# Side-chain changes in a minibinder against the LRFN4 fibronectin type-III domain

The target was the fibronectin type-III domain of human leucine-rich repeat and fibronectin type-III domain-containing protein 4 (LRFN4).

Target sequence: SEPAVQVTEVTATSGLVSWGPGRPADPVWMFQIQYNSSEDETLIYRIVPASSHHFLLKHLVPGADYDLCLLALSPAAGPSDLTATRLLGCAHFSTLPA

Starting binder sequence: GKLFFFPFFSDDEKALQAAMNFIVKIIKELNLSGKEFEFTQKPLKQIMKFVKRVEKLNEDDPDEVKEEIKKKIIKYRKQ

Backbone model:
């Protein structure tokens, strides 16, 4: 079956993250994309609207391996008011050399 | 969907995710959920430390805390 998140159209410095519209399910406030490369353990977080189904990563390091995960952020139940987090999927990809 | 569960993340990463969860709640309250935001670990740690310090000092003034957090969040808006 199709993976929950894909990275395609990878260049030396960019990649297109896609997660299709899917079926309406739990309400989603926003999506969180988090990623890093094997050369830099520091995670970068992108917070994007719930209407998003694609996101173009820019300014990536050429010739690097990347790990990326996509999470859905939604209202948590109860008065403690925490946001619920659901992992939707992860992908691995490598950018082209410069 | 299930509640967040990352058994392979460190305690620091769990704390950063909790901070991000709080930030998204504030983004929603500000009606900014139609915008994009970028964070790295250092800005998130700074926001988390600020929130914890203000919560310790003044639970009776939540609007002031929210205003400082709003200023920091808007700084990281990309649109």

All structures and binding outcomes described here were predicted computationally, and none was measured.

## The binder strand and the loop leading into it

The first candidate combined K35A and E36Q, and its predicted binding was far weaker than that of the starting sequence, which remained the working design. In this binder loop, K35 had grazed target M30 and I47–P49, while E36 had rested against target V48 and F55. The candidate could not be placed reliably on the target, and neither change could be blamed individually.

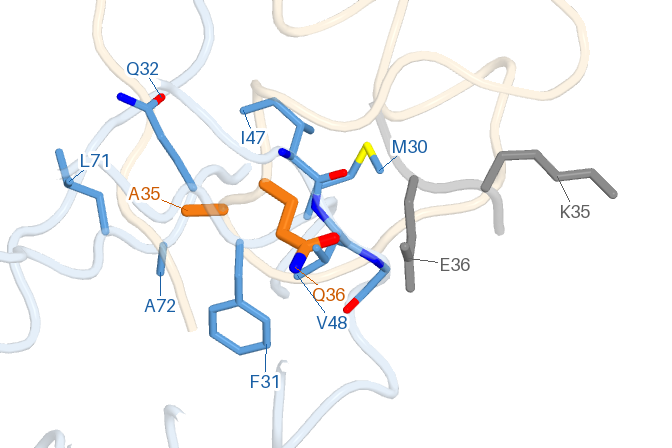
E36Q and K35A overlaid on the earlier pose, with old side chains in gray, new ones in orange and target residues, including M30, V48 and P49, in blue. Here and below, any dashes link polar atoms that lie close in one sampled model; the text counts only contacts that most of the models share.

With K2I, F4I and E36S, predicted affinity was much lower, and the candidate was dropped. Of these binder loop residues, only E36 had touched the target consistently. No dependable binding geometry emerged to show what had been disrupted.

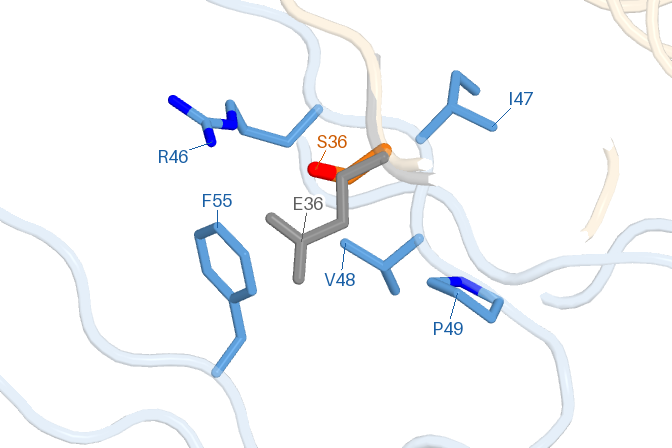
E36S beside target R46, I47, V48, P49 and F55.

F6Y, Q17K and F39I together greatly weakened predicted binding and were discarded. Binder loop residue F6 had brushed target T85 and L87, and Q17 in helix 1 had hydrogen-bonded to target Q32. On the binder strand, F39 had paired its backbone with target Y45 and leaned on target I47. Losing the glutamine amide or the ring at position 39 may have mattered, but the candidate's placement was too uncertain to tell.

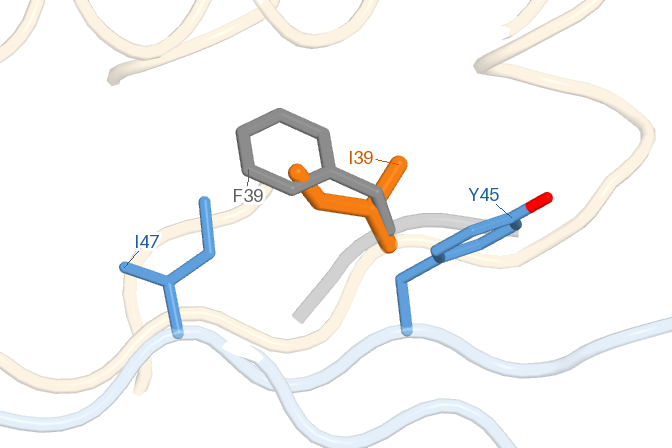
F39I with target Y45 and I47.

E36S alone left predicted affinity essentially unchanged and was not adopted. Serine kept the contact with target V48 but lost F55, and binder N21 lost a hydrogen bond to the backbone of target T83. The glutamate therefore appeared dispensable, suggesting that the earlier loss with K2I, F4I and E36S involved the N-terminal changes.

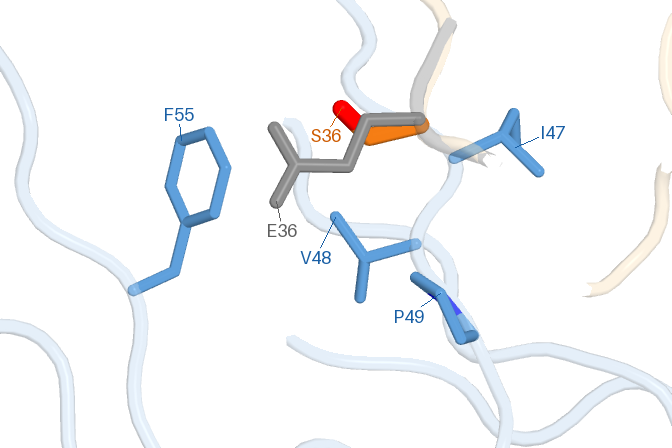
E36S near target I47, V48, P49 and F55.

## The surface formed by helix 1 and the strand

The candidate carrying V24K, G34F and F37L had far lower predicted affinity and was set aside, with no reliable bound arrangement. Binder V24 in helix 1 had nestled against target W29, M30 and L73, a nonpolar patch likely to disfavor a charged lysine. However, binder G34 lay in a loop near target P49, and strand residue F37 had touched target M30 and paired its backbone with I47, so any of the changes could have contributed.

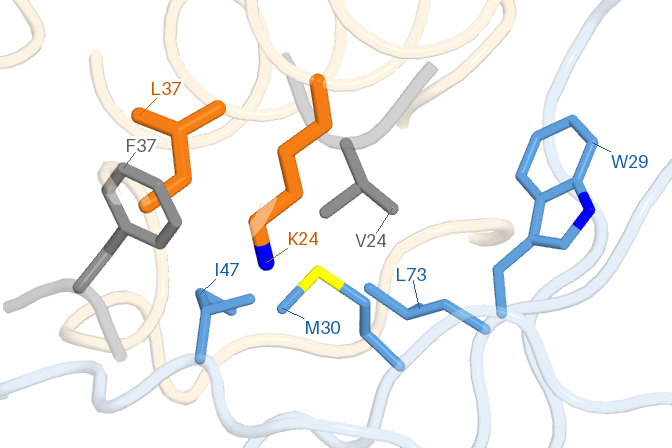
V24K and F37L superimposed on the earlier pose, with target W29, M30, I47 and L73.

Q17E weakened predicted binding and was not kept. Glutamate resembles glutamine in size, but it is charged and lacks the amide's hydrogen-bond donor. The bond from this helix 1 position to target Q32 disappeared, and the binder shifted. Binder N21 lost hydrogen bonds to target T85 and the T83 backbone, V24 exchanged target W29 for T83, and F37 gained side-chain contact with target I47. The neutral amide probably helped hold the helix in position.

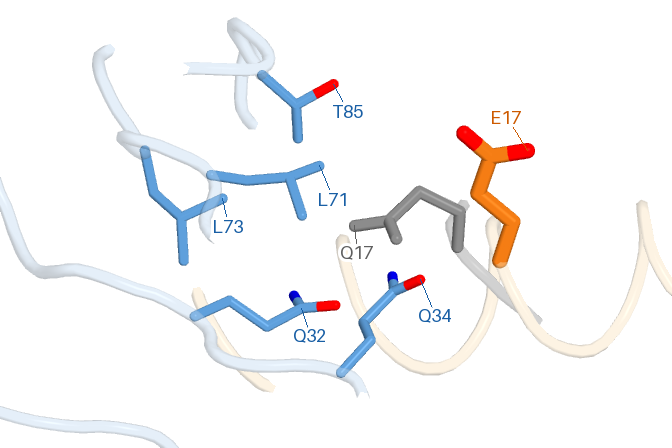
Q17E among target Q32, Q34, L71, L73 and T85.

After K2H, F37W and E38R, predicted binding was much weaker, and the working design stood. Binder E38, on the strand, had formed a salt bridge with target R46, so arginine may have introduced repulsion. Tryptophan might also have crowded target M30, whereas binder K2 had no regular partner to lose. Neither idea could be checked without a credible model of the complex.

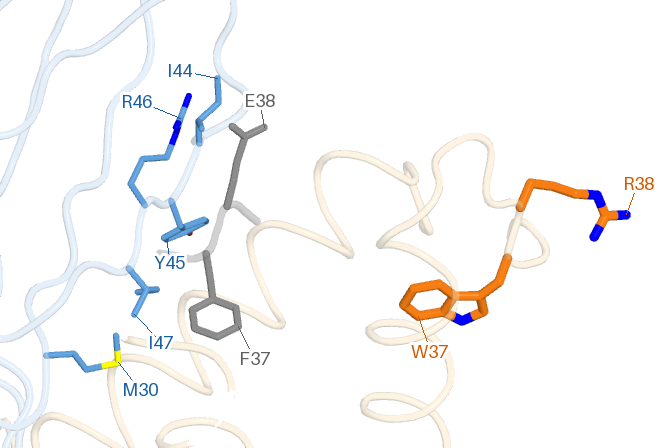
E38R and F37W laid over the earlier pose, with target M30 and I44–I47.

M20Y paired with L44A lowered predicted affinity sharply and was discarded. Binder M20 in helix 1 had lain against target Y45 and I47, and L44 in helix 2 had also met Y45. A rigid ring at one position and a much shorter side chain at the other plausibly spoiled this shared packing, although the new geometry was unresolved.

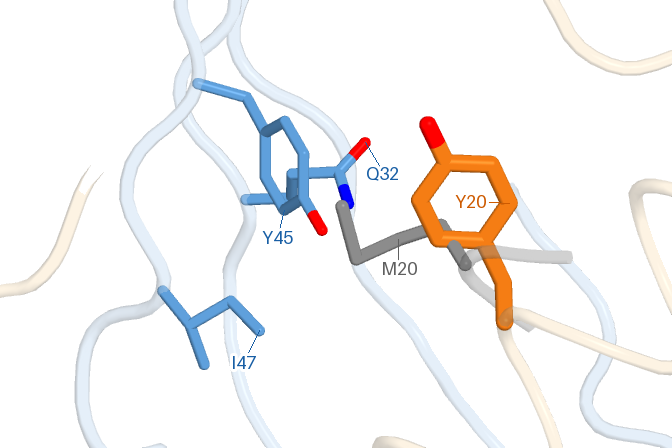
M20Y next to target Q32, Y45 and I47.

For V24S, E38D and Q41Y, predicted binding was far weaker, and none was retained. The binder had no well-defined placement. Serine offered less nonpolar surface to target W29, M30 and L73, and the shorter aspartate may have reached target R46 less easily. Binder Q41 in helix 2 had only skimmed target T42 and L43.

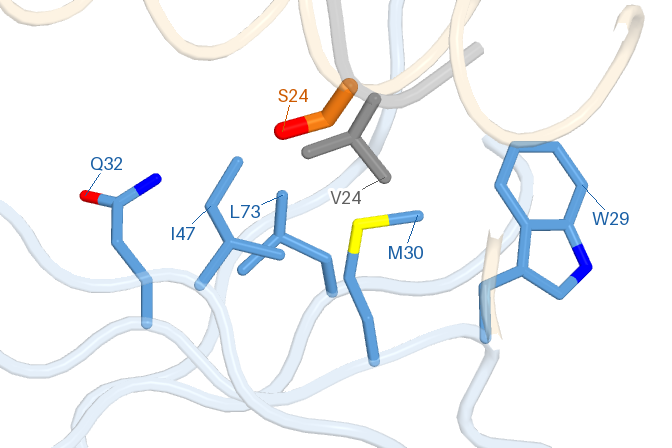
V24S with target W29, M30, Q32, I47 and L73.

Combining L3I, F4H, F37M and T40V gave much lower predicted affinity, leaving the working design as it was. Binder L3 and F4 had lacked persistent contacts, and loop residue T40 had lightly touched target L43 and I44. Removing the F37 ring from target M30 was one possible cause, but the complex was too uncertain to confirm it.

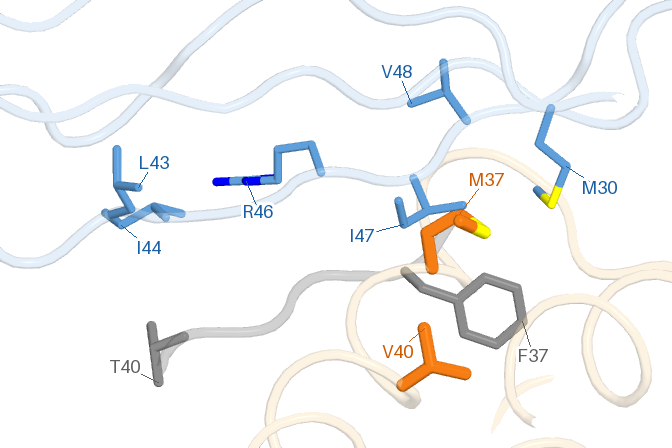
F37M and T40V placed on the earlier pose, near target M30, L43, I44 and I47.

## The flanking loops and helix positions

L3M with E36T raised predicted affinity, and this candidate became the working design. Binder position 3 made no lasting target contact as either leucine or methionine. In the loop before the strand, T36 kept the contact with target F55 and gave up V48. A small, uncharged side chain with a methyl group may suit that aromatic neighbor, although the two changes were not tested separately.

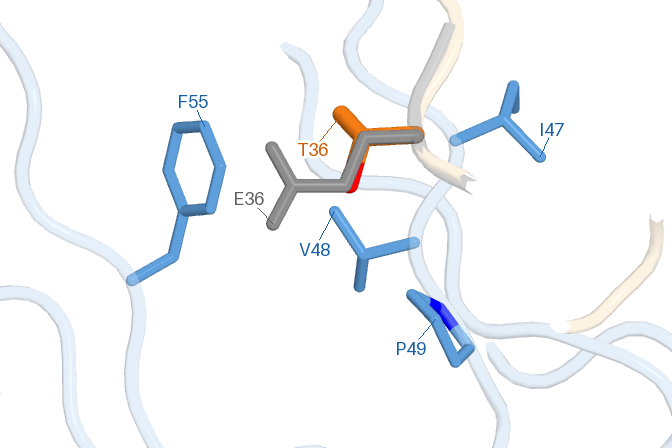
E36T beside target I47, V48, P49 and F55.

Adding F8K, K25Y and K35H strengthened predicted binding, and all three were carried forward. In helix 1, binder K25 had touched target W29 and D81, whereas Y25 lay against W29 and L82. An aromatic ring plausibly suited these nonpolar partners. The loop changes altered little directly, since K8 had no regular partner and H35 grazed the same target residues as K35, but their contribution could not be excluded.

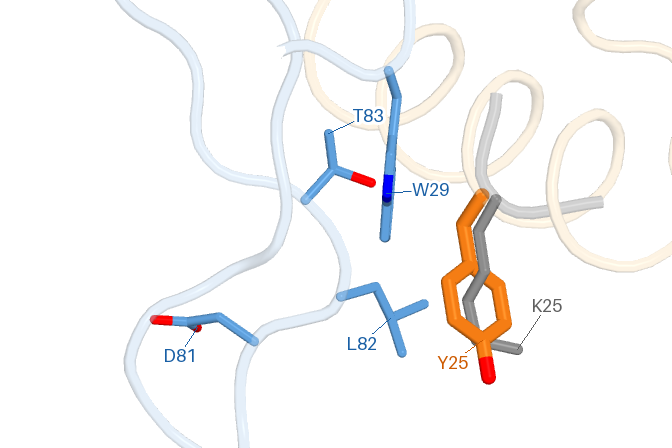
K25Y with target W29, D81, L82 and T83.

The single change P7L made predicted binding far weaker and was rejected. Binder P7 had made no sustained target contact, so contacts did not explain why the candidate lacked a reliable placement. Proline restricts the backbone and may have maintained the shape of the N-terminal loop.

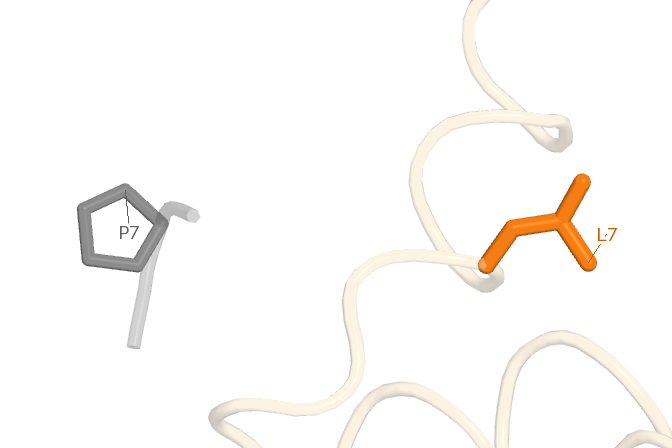
P7L overlaid on the earlier pose, with no target residue near enough to draw.

With L44I, predicted affinity was higher, and the change entered the working design. This helix 2 residue of the binder touched target Y45 both before and after, while binder F37 picked up a contact with target M30. Isoleucine preserves hydrophobic bulk but branches nearer the backbone, which may have improved the fit of the helix and strand.

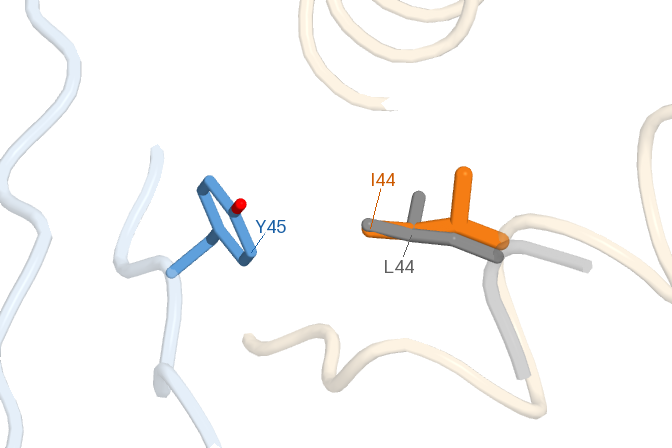
Binder change L44I beside target Y45.

N58Y made no appreciable difference to predicted binding and was left out. Neither asparagine nor tyrosine at this binder loop position engaged the target consistently, in keeping with a site outside the interface.

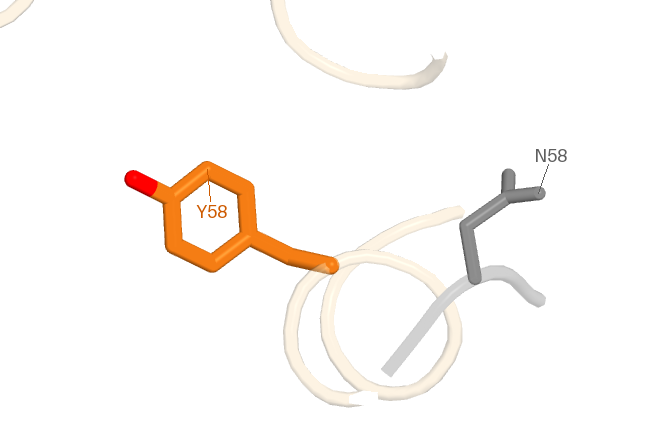
N58Y, with the old binder overlaid on the new pose and no target residue within drawing range.

## The strand along target I44–I47

A candidate bearing F5S, M20Y, F37Y and F39Q showed much lower predicted affinity and was dropped. Binder loop residue F5 had only brushed target L82, but M20, F37 and F39 had together covered target M30, Y45 and I47. Added polarity may have been ill suited to that largely hydrophobic surface, although no trustworthy complex was available to inspect.

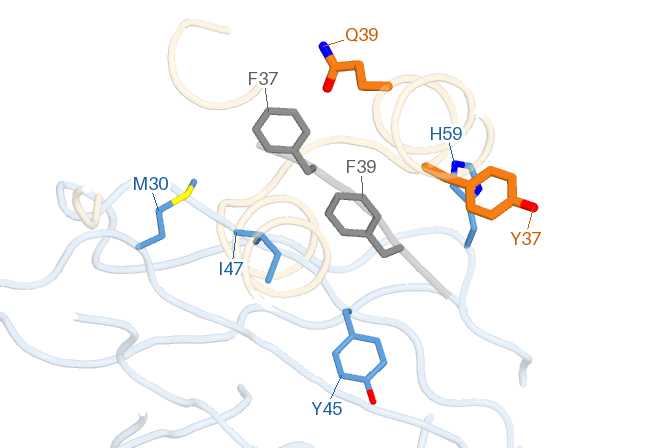
F37Y and F39Q superimposed on the earlier pose, with target M30, Y45, I47 and H59.

Y25W, T36V, E38D and F39V jointly left predicted binding far weaker and were not retained. Each altered an existing contact: binder Y25 with target W29 and L82, T36 with target F55, E38 with target I44 and R46, and F39 with target Y45 and I47. Shortening adjacent strand side chains could have loosened the fit, but the binder's position was uncertain and no single cause was isolated.

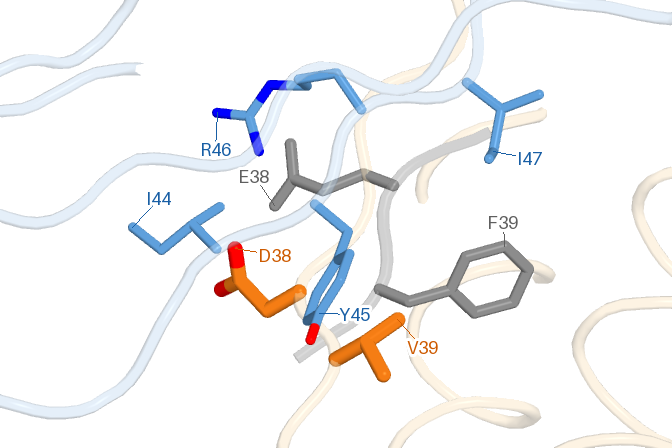
F39V and E38D alongside target I44, Y45, R46 and I47.

When K28A, F37L, I44V and K78E were introduced, predicted affinity fell steeply, and the working design was kept. Binder K28 in helix 1, F37 and I44 had met target W29, M30 and Y45, respectively, and all became smaller. Binder K78, near the C-terminus, had just reached target R46. Cumulative loss of packing was a plausible explanation, though no convincing bound structure was obtained.

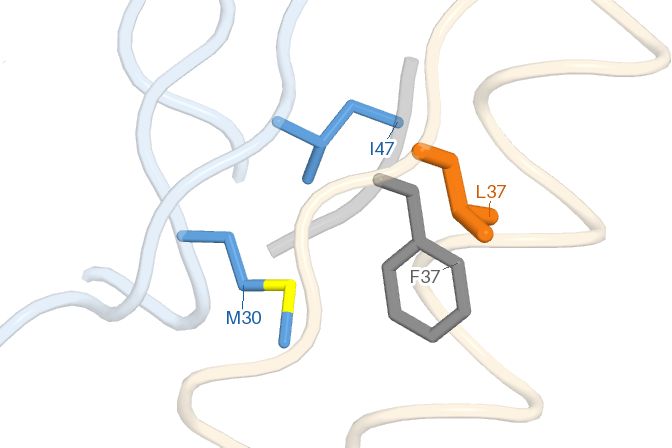
F37L near target M30 and I47.

E13G, I26F, E38M and L57E together produced stronger predicted binding and were adopted. Only position 38 contacted the target steadily, as binder positions 13 and 26 in helix 1 and 57 in helix 2 had no regular partners before or after. Methionine gave up the salt bridge but still lay against target I44 and R46, suggesting that a long nonpolar chain could serve there. Binder F4 gained contact with target C90, while N21 lost its hydrogen bond to target T85 and V24 lost contact with target M30. The gain could not be assigned to one change.

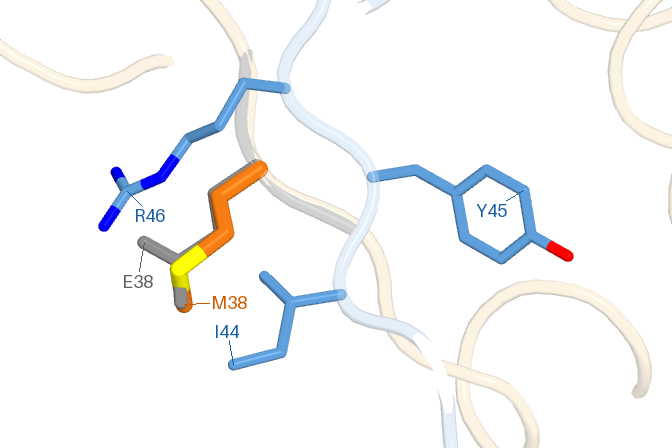
E38M with target I44, Y45 and R46.

## The interface as a whole

This last candidate was the best overall, with far higher predicted affinity than the starting binder. It carried L3M, F8K, E13G, K25Y, I26F, K35H, E36T, E38M, L44I and L57E.

Final binder sequence: GKMFFFPKFSDDGKALQAAMNFIVYFIKELNLSGHTFMFTQKPIKQIMKFVKRVEKENEDDPDEVKEEIKKKIIKYRKQ

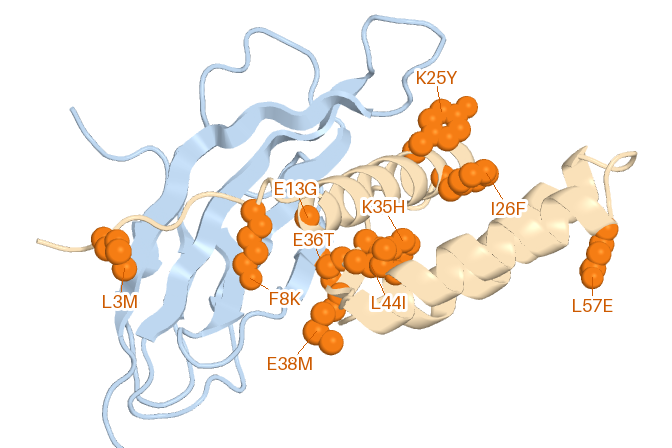
The final complex, with the target in pale blue, the binder in pale orange and side chains that differ from the start as orange spheres.

In the confidently modelled final interface, the binder strand paired with target I47 and Y45 through the backbones of F37 and F39. The predictions favored keeping phenylalanine at both positions, although replacements were only tried alongside other changes. Nearby, they favored methionine at binder position 20 and isoleucine over leucine at 44, both against target Y45. Binder position 38 accepted a long side chain, glutamate or methionine, along target R46, and position 36 accepted a small, uncharged one, with threonine retaining the contact with target F55.

On binder helix 1, the predictions favored a neutral amide at 17 for target Q32, with N21 hydrogen-bonded to target T83. The best design also had nonpolar V24 against target I47 and L73, aromatic Y25 against target W29 and L82, and I27 and K28 covering target M30 and W29.

The clearest changes to avoid were Q17E and P7L, each of which lowered predicted affinity by itself. With less certainty about individual causes, the predictions also disfavored combinations that placed lysine or serine at binder position 24, tyrosine at 20, aspartate or arginine at 38, or a smaller side chain at 39 or 44.